# Editing a nanobody against an LppP/LprE family lipoprotein

A binding site built mostly from β-strands poses a mixed chemical problem. On the LppP/LprE family lipoprotein of Rothia kristinae, nonpolar alanine, valine and isoleucine side chains lie among arginines and acidic residues, so a binder has to cover greasy patches without leaving buried polar groups unpaired.

The target sequence, which may be one domain of the protein: MTAQQALESALPQVPQFDDGERWAWDASTADTGGFSDCAQLSWITVGIQGATGSSPYQILLFHRGEFIGPATERAYGFAPRVQRIDDAAIQVTYRWAGRGETTAGASRTAVSVFRWNELRGAADRAGELPPT

The starting nanobody: QVQLVETGGGLVQPGGSLRLSCTASGFTVSPNFMTWYRQAPGKQRELVAVIFPDDGFTNYTDSVRGRFTISRDNTKNMVYLQMNSLKPEDTAVYYCNVNDSESWGQGTQVTVSS

Computed backbone of the complex, before any changes:
């Protein structure tokens, strides 16, 4: 299975971003470099059309090529930094703008680790998320 | 009921070491992932380290990697954080947690000051 096939299969299953208007996820924004159809955990990052620095991104998670859901129920602004730790785990660094910061000056971070849990058939998340 | 008690904090000079302990009751540590978090005054709580149940996988935030070690003792139902080469920026209240739950203990204060 290719990353593009996995993305196209997964996108219809991801809730639209809703900030008062419903926005569709835009496959052309996707970063598929983290996808693997044989890794216990892999990912694709996707944004909305016309994305800016603060526009929402969602991380799509896969187990051996099968879509297992978005990483978080809520999408967060700014493109997250995703780093593979091993076959079953990734570290995600989210950015967010604190009080008094502009979009361009956003310096706050939240770090989460996601790990595939074979017993639950799902990814576990440890760490923090941006405030809502 | 689930309870988490952190101990082992204190005042230490830069370059020193401390070992934090997390005593768990109301649940068994071994089948769960366990984390250490810290919160400095005026800052949001941040992940420090995580240990997972299966193969004992561990991970650390970049600022402590190579200096801190998370471990567990399933026979005592405890989790530890060994902190070496401590720096002033490590000053914070440290908390352990189970499965990213909303249950928090009181934490243990670590102060690194010359």
């Amino acid at each position: 299975m290719t990353a593009q096939q996995a993305l196209e299969s997964a996108l219809p299953q991801v809730p639209q971003f809703d900030d008062g208007e419903r926005w569709a996820w835009d496959a052309s924004t996707a970063d598929t470099g983290g996808f693997s159809d044989c890794a216990q955990l892999s990912w694709i990052t996707v944004g909305i059309q016309g994305a800016t620095g603060s526009s929402p991104y969602q991380i799509l998670l896969f187990h051996r090529g099968e879509f297992i859901g978005p990483a978080t129920e809520r999408a967060y602004g700014f493109a997250p930094r995703v780093q593979r730790i091993d076959d079953a785990a990734i570290q995600v660094t989210y950015r967010w703008a604190g009080r008094g910061e502009t979009t361009a000056g956003a310096s706050r971070t939240a770090v989460s680790v996601f790990r595939w849990n074979e017993l639950r058939g799902a990814a576990d998340r440890a760490g923090e998320l941006p405030p809502t | 009921q689930v309870q988490l008690v952190e101990t082992g904090g204190g005042l230490v000079q830069p370059g020193g070491s401390l070992r934090l302990s997390c005593t768990a009751s109301g649940f068994t540590v071994s089948p769960n992932f366990m984390t250490w978090y810290r919160q400095a005054p005026g800052k949001q709580r941040e992940l420090v380290a995580v240990i997972f149940p299966d193969d004992g996988f561990t991970n650390y935030t970049d600022s402590v990697r190579g200096r801190f070690t998370i471990s567990r003792d399933n026979t005592k139902n405890m989790v530890y954080l060994q902190m070496n080469s401590l720096k002033p920026e490590d000053t914070a209240v440290y908390y352990c947690n189970v499965n990213d739950s909303e249950s928090w203990g009181q934490g243990t204060q670590v102060t690194v000051s010359s």

All structures and binding outcomes here were computed, and none was measured. Residues are numbered sequentially along each chain, not by an antibody scheme. Each variant was made from, and compared with, the best design so far, called the parent.

Variant 1. If tested, Asp100Asn in the binder's CDR3 was expected to come out far ahead of the starting design. The start had no reliable placement on the target, whereas the variant settled with Asn100 against target Arg125. The edit removed a negative charge while keeping the side chain's size. Since aspartate would ordinarily suit an arginine neighbour, this contact alone did not explain the gain. The variant became the parent.

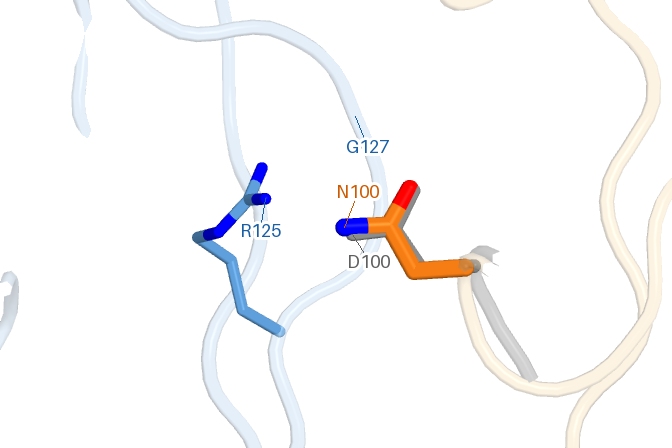
Asp100Asn, with the old side chain in gray, the new one in orange, and target Arg125 and Gly127 in blue. These views use one predicted model apiece and draw its polar contacts as dashes; the text counts only contacts that most of the models share.

Variant 2. Introduced together, Val50Thr and Phe57Leu in CDR2 and Asn100Ile in CDR3 gave a predicted affinity that was severely compromised. In the parent, Val50 had rested on target Ala126, Asn100 on Arg125, and Phe57 across Ile85, Asp86, Ala89 and Arg115. No dependable complex remained. A hydroxyl at a nonpolar contact, the loss of a broad ring or the loss of an amide could each have been responsible. The parent was kept.

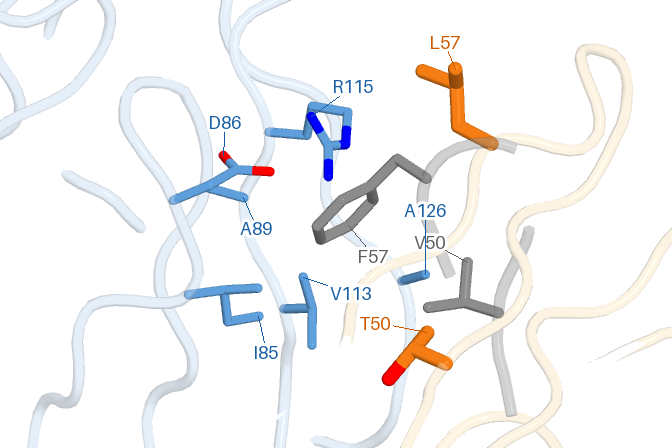
Phe57Leu and Val50Thr, with target Ile85, Asp86, Ala89, Val113, Arg115 and Ala126.

Variant 3. When introduced into the binder, Val29Ile and Asn32Ser in CDR1, along with Phe57Ala, improved modelled binding. Neither CDR1 position touched the target consistently, before or after. Ala57 gave up the ring's contacts and only grazed target Arg115, while binder Asp54 gained a contact with target Leu119. The loops may have settled differently, but the contacts did not reveal which edit helped. All three were carried forward.

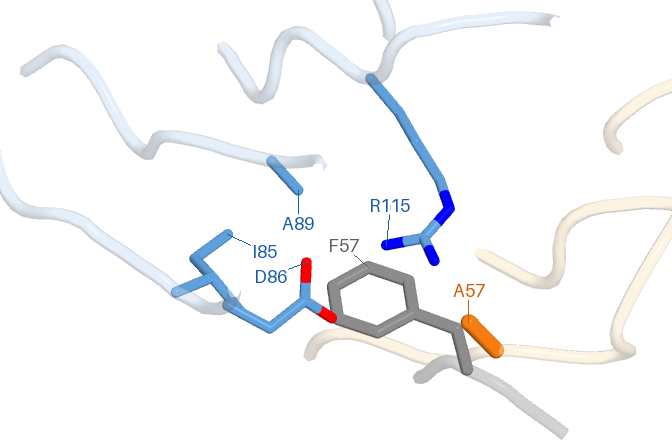
Phe57Ala, with target Ile85, Asp86, Ala89 and Arg115.

Variant 4. Phe33Ser, in CDR1, was predicted to finish ahead of the parent. The phenylalanine had lain against target Asp124, Arg125 and Ala126. Serine kept the Ala126 contact and added a hydrogen bond to the Arg125 backbone. Binder Phe52 now reached Asp124 and Ala126, and binder Pro53 reached Asp124, suggesting that the smaller residue made room for CDR2. This apparently outweighed the contacts lost between binder Leu47 and target Gly127, and between binder Asn59 and target Gln91 and Val113. Ser33 was retained.

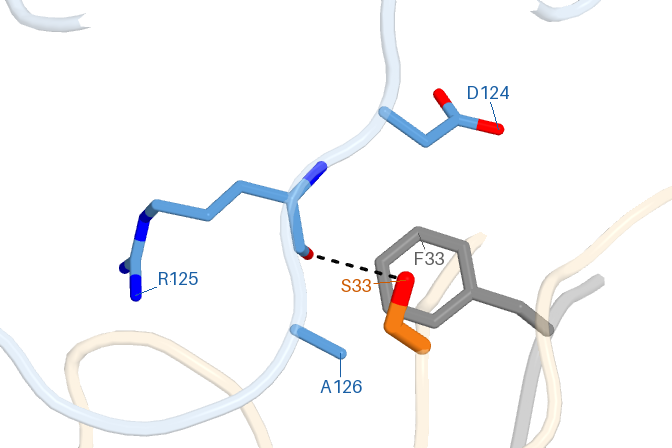
Phe33Ser, with target Asp124, Arg125 and Ala126.

Variant 5. Placed in the new parent, Ser33Gln gave a much weaker computed affinity. Glutamine lost serine's hold on target Arg125 and Ala126 and found no lasting replacement. The binder shifted, its Asp54 leaving target Leu119 and its Asn59 leaving target Ile85. Glutamine can also form hydrogen bonds, but its amide probably reached too far to serve the same backbone group. The edit was discarded.

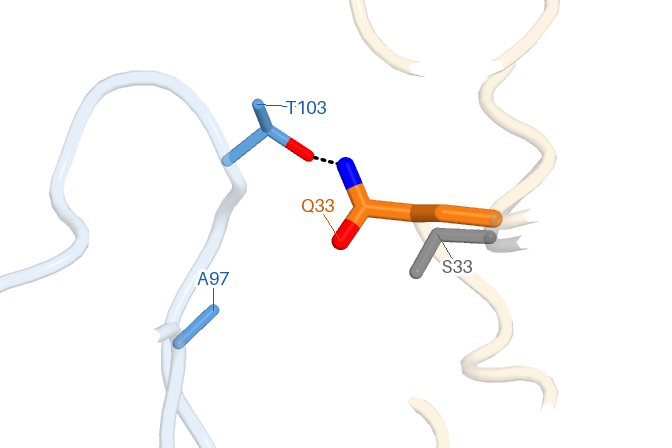
Ser33Gln, with the parent overlaid on the variant's pose and target Ala97 and Thr103 drawn.

Variant 6. When combined, Val50Ile, Phe52Glu and Asn100His greatly impaired predicted binding. In the parent, Phe52 had covered target Val113, Arg115, Asp124 and Ala126, Val50 had touched Ala126, and Asn100 had hydrogen-bonded to Arg125. The variant could not be placed with confidence. Replacing a ring with a carboxylate near target Asp124 was a plausible cause, though the two bulkier substitutions may have contributed. None was kept.

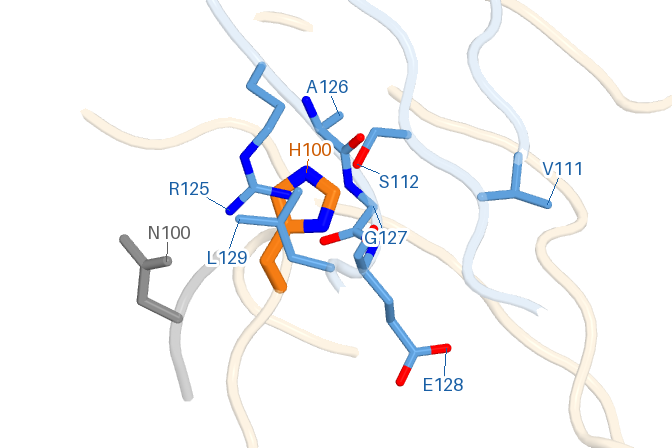
Asn100His overlaid on the parent's pose, with target residues including Arg125, Ala126, Gly127 and Glu128.

Variant 7. If tested, Asp54Gly in CDR2 was expected to come out about level with the parent. Asp54 had hydrogen-bonded to target Asn117 and leaned on Leu119, but it also sat near the like charge of target Asp124. Glycine merely brushed Leu119. Relief from repulsion may have offset the lost contacts, a reminder that one side chain can both help and hinder. Asp54 stayed.

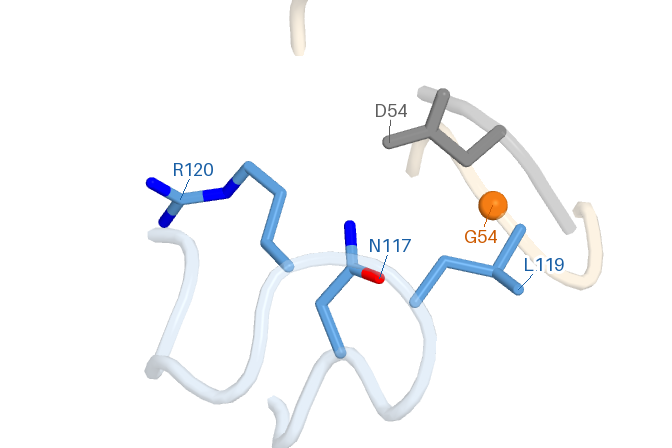
Asp54Gly, with target Asn117, Leu119 and Arg120.

Variant 8. Introduced into CDR2, Asn59Val gave a modelled affinity that was roughly conserved. Asparagine had touched target Ile85, and valine extended this nonpolar contact to Ala89 and Val113. Binder Gln44, Leu47 and Asn100 also gained interactions, but binder Ser33, Phe52 and Pro53 lost their packing against target Ala126, Val113 and Asp124, respectively. The interface seemed to have traded one set of contacts for another, and the parent was unchanged.

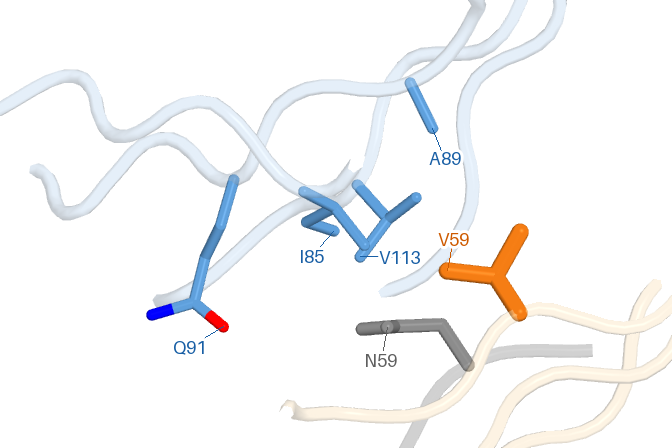
Asn59Val, with target Ile85, Ala89, Gln91 and Val113.

Variant 9. When introduced alone, Phe52Arg sharply impaired computed binding. The ring had spanned target Val113, Arg115, Asp124 and Ala126, and with arginine no convincing complex emerged. Arginine might have paired with Asp124, but it would also have brought a positive charge near Arg115 and onto nonpolar surface. As the glutamate variant had suggested, this spot appeared to need an uncharged, hydrophobic side chain. Phe52 was kept.

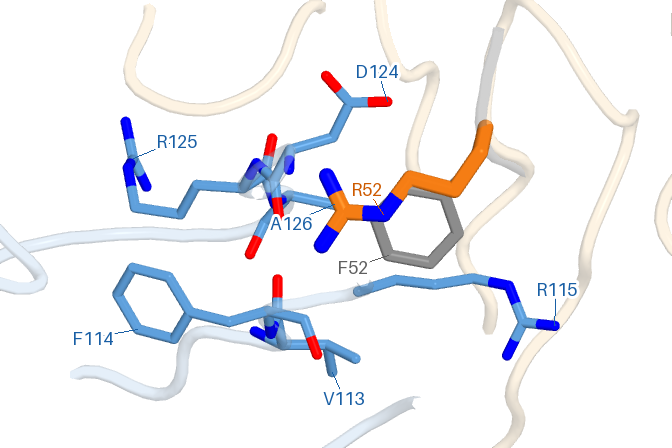
Phe52Arg overlaid on the parent's pose, with target residues including Val113, Arg115, Asp124 and Ala126.

Variant 10. Ser33Gly was predicted to fall far behind the parent. Glycine kept neither the hydrogen bond to the target's Arg125 backbone nor the contact with Ala126. Binder Asp54 also left target Leu119, and binder Asp55 lost its salt bridge to target Arg115. Smallness alone therefore did not account for serine's advantage. Its hydroxyl probably mattered, and glycine may also have loosened the loop. The edit was dropped.

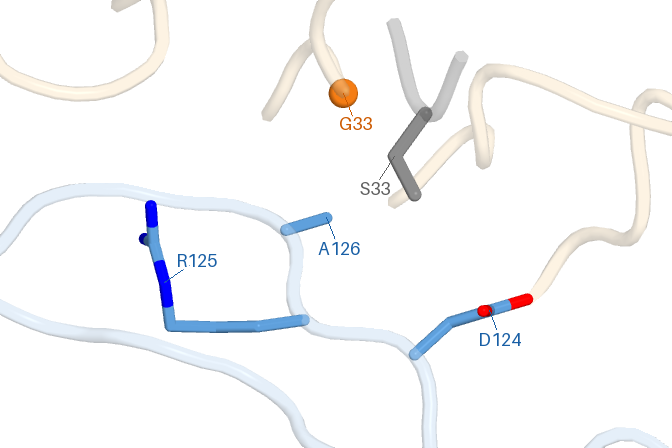
Ser33Gly, with target Asp124, Arg125 and Ala126.

Variant 11. Introduced together, Ser33Arg, Asn99Ile and Asn100Gly gave a greatly reduced predicted affinity. All three original residues had hydrogen-bonded to target Arg125, with Ser33 and CDR3's Asn99 engaging its backbone. The variant had no reliable binding position. It removed those polar side chains and put a positive charge near the target's arginine, although the effects could not be separated. The parent stood.

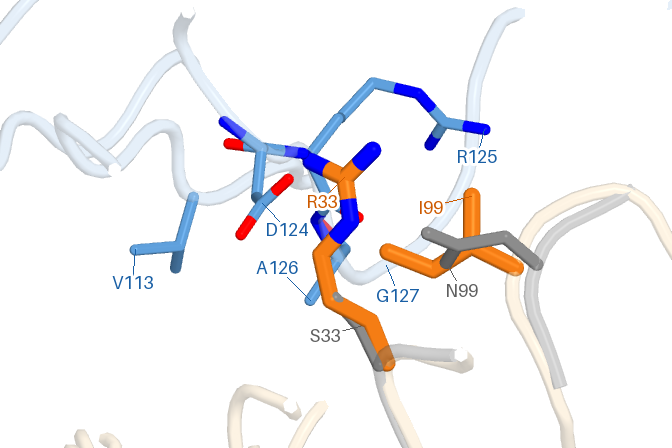
Ser33Arg and Asn99Ile overlaid on the parent's pose, with target residues including Asp124, Arg125 and Ala126.

Variant 12. When introduced into the binder, Thr35Ala in CDR1, Ala57Phe and Asn99Met improved modelled binding. Thr35 had only skimmed target Ala126 and Gly127, and alanine made no persistent contact. Ala57 had rested on target Arg115, and the restored ring added Ile85 and Ala89. Met99 gave up the backbone hydrogen bond but still lay against target Arg125, while binder Leu47 regained target Gly127. Broader nonpolar packing was a likely reason, though no single edit could be credited. All three entered the parent.

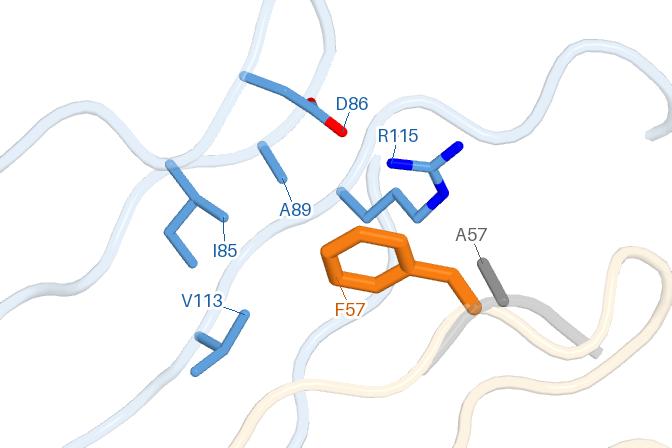
Ala57Phe, with target Ile85, Asp86, Ala89, Val113 and Arg115.

Variant 13. If tested together, Phe52Leu, Phe57Leu and Asn100Ile were expected to come out far behind the parent. The two rings had shared target Arg115 and covered the nonpolar residues nearby, while Asn100 had hydrogen-bonded to target Arg125. No trustworthy complex was found. Leucine may have been too small to replace a flat ring, but the lost amide was another possible cause. These edits were set aside.

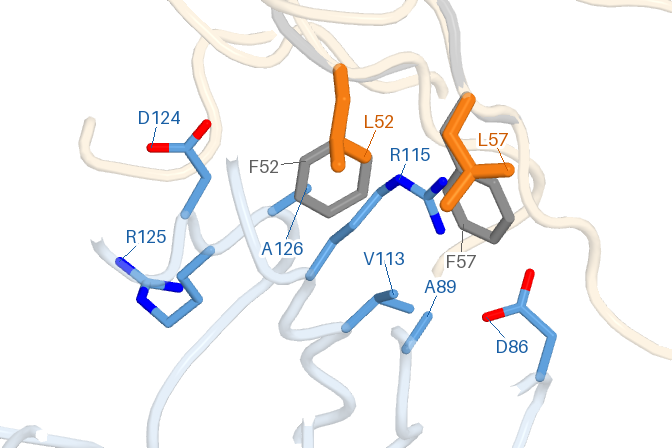
Phe52Leu and Phe57Leu overlaid on the parent's pose, with target residues including Ala89, Val113, Arg115 and Ala126.

Variant 14. Introduced into CDR2, Val50Ile, Phe52Tyr and Phe57Lys gave a far poorer computed affinity. Ile50 kept valine's contacts with target Val113 and Ala126, but Tyr52 retained only Arg115, and Lys57 left Ile85 and Ala89 and scarcely reached Arg115. The binder shifted, its Ser33 moving from target Arg125 and Ala126 to Asp124, and its Tyr37 leaving target Glu128. The tyrosine hydroxyl may have fitted poorly, or Arg115 may have repelled the lysine. The parent remained.

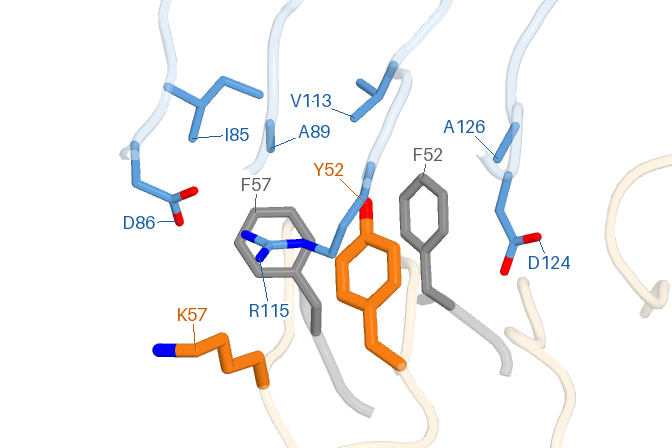
Phe52Tyr and Phe57Lys, with target residues including Ile85, Ala89, Val113, Arg115 and Asp124.

Variant 15. When combined, Phe52Thr, Pro53Ala and Phe57Ile severely impaired predicted binding. Pro53 had made only glancing contact with target Asp124, whereas the rings had covered the surface around target Arg115. The variant could not be positioned reliably. The β-branched replacements probably covered less surface, and losing proline may have relaxed CDR2. None of the edits was adopted.

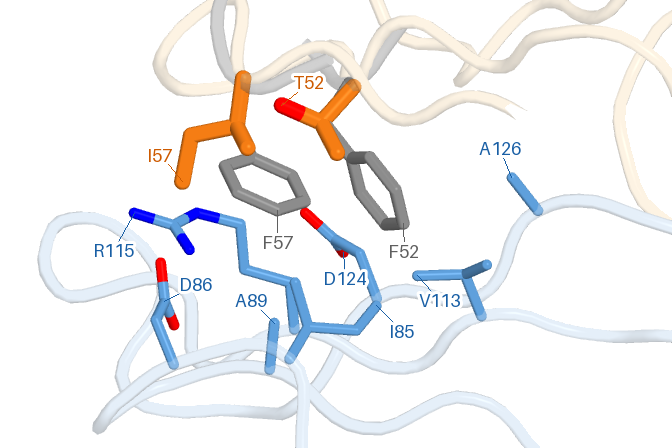
Phe52Thr and Phe57Ile overlaid on the parent's pose, with target residues including Ile85, Val113, Arg115 and Ala126.

The best design overall was variant 12, which had a confidently modelled interface and was predicted to bind far better than the start. It carried Val29Ile, Asn32Ser, Phe33Ser, Thr35Ala, Asn99Met and Asp100Asn, with position 57 back at its original phenylalanine.

Its sequence: QVQLVETGGGLVQPGGSLRLSCTASGFTISPSSMAWYRQAPGKQRELVAVIFPDDGFTNYTDSVRGRFTISRDNTKNMVYLQMNSLKPEDTAVYYCNVMNSESWGQGTQVTVSS

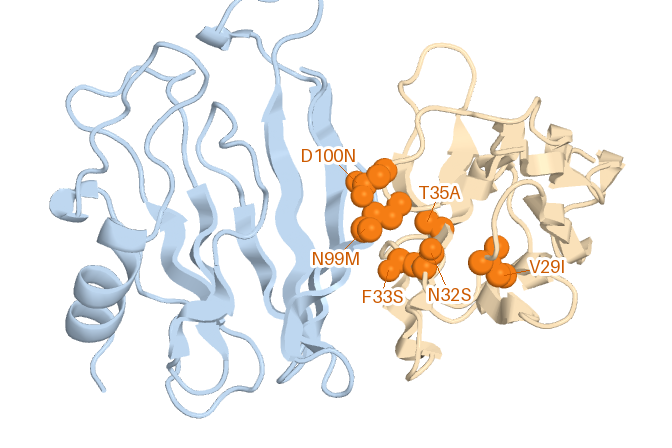
The final complex, with the target in pale blue, the binder in pale orange and the side chains that differ from the start as orange spheres.

For this target, the predictions favored compact, neutral hydrogen-bonding side chains around its Arg125: serine at binder position 33 and asparagine at 100, each supported by a single edit, with Met99 packed alongside. They favored phenylalanine at 52, beside Val50, over target Val113 and Ala126. Phenylalanine at 57 covered target Ile85 and Ala89, although an improved variant had also carried alanine there. Binder Asp55 and Arg45 formed salt bridges with target Arg115 and Glu128, and framework Tyr37, Gln44 and Leu47 extended the interface, but none of these was edited. Binder positions 54 and 59 tolerated glycine and valine, respectively. The predictions argued against arginine at 52, glycine or glutamine at 33, and aspartate at 100. Every other replacement of Phe52 or Asn100 also fared badly, though only in combination with further edits.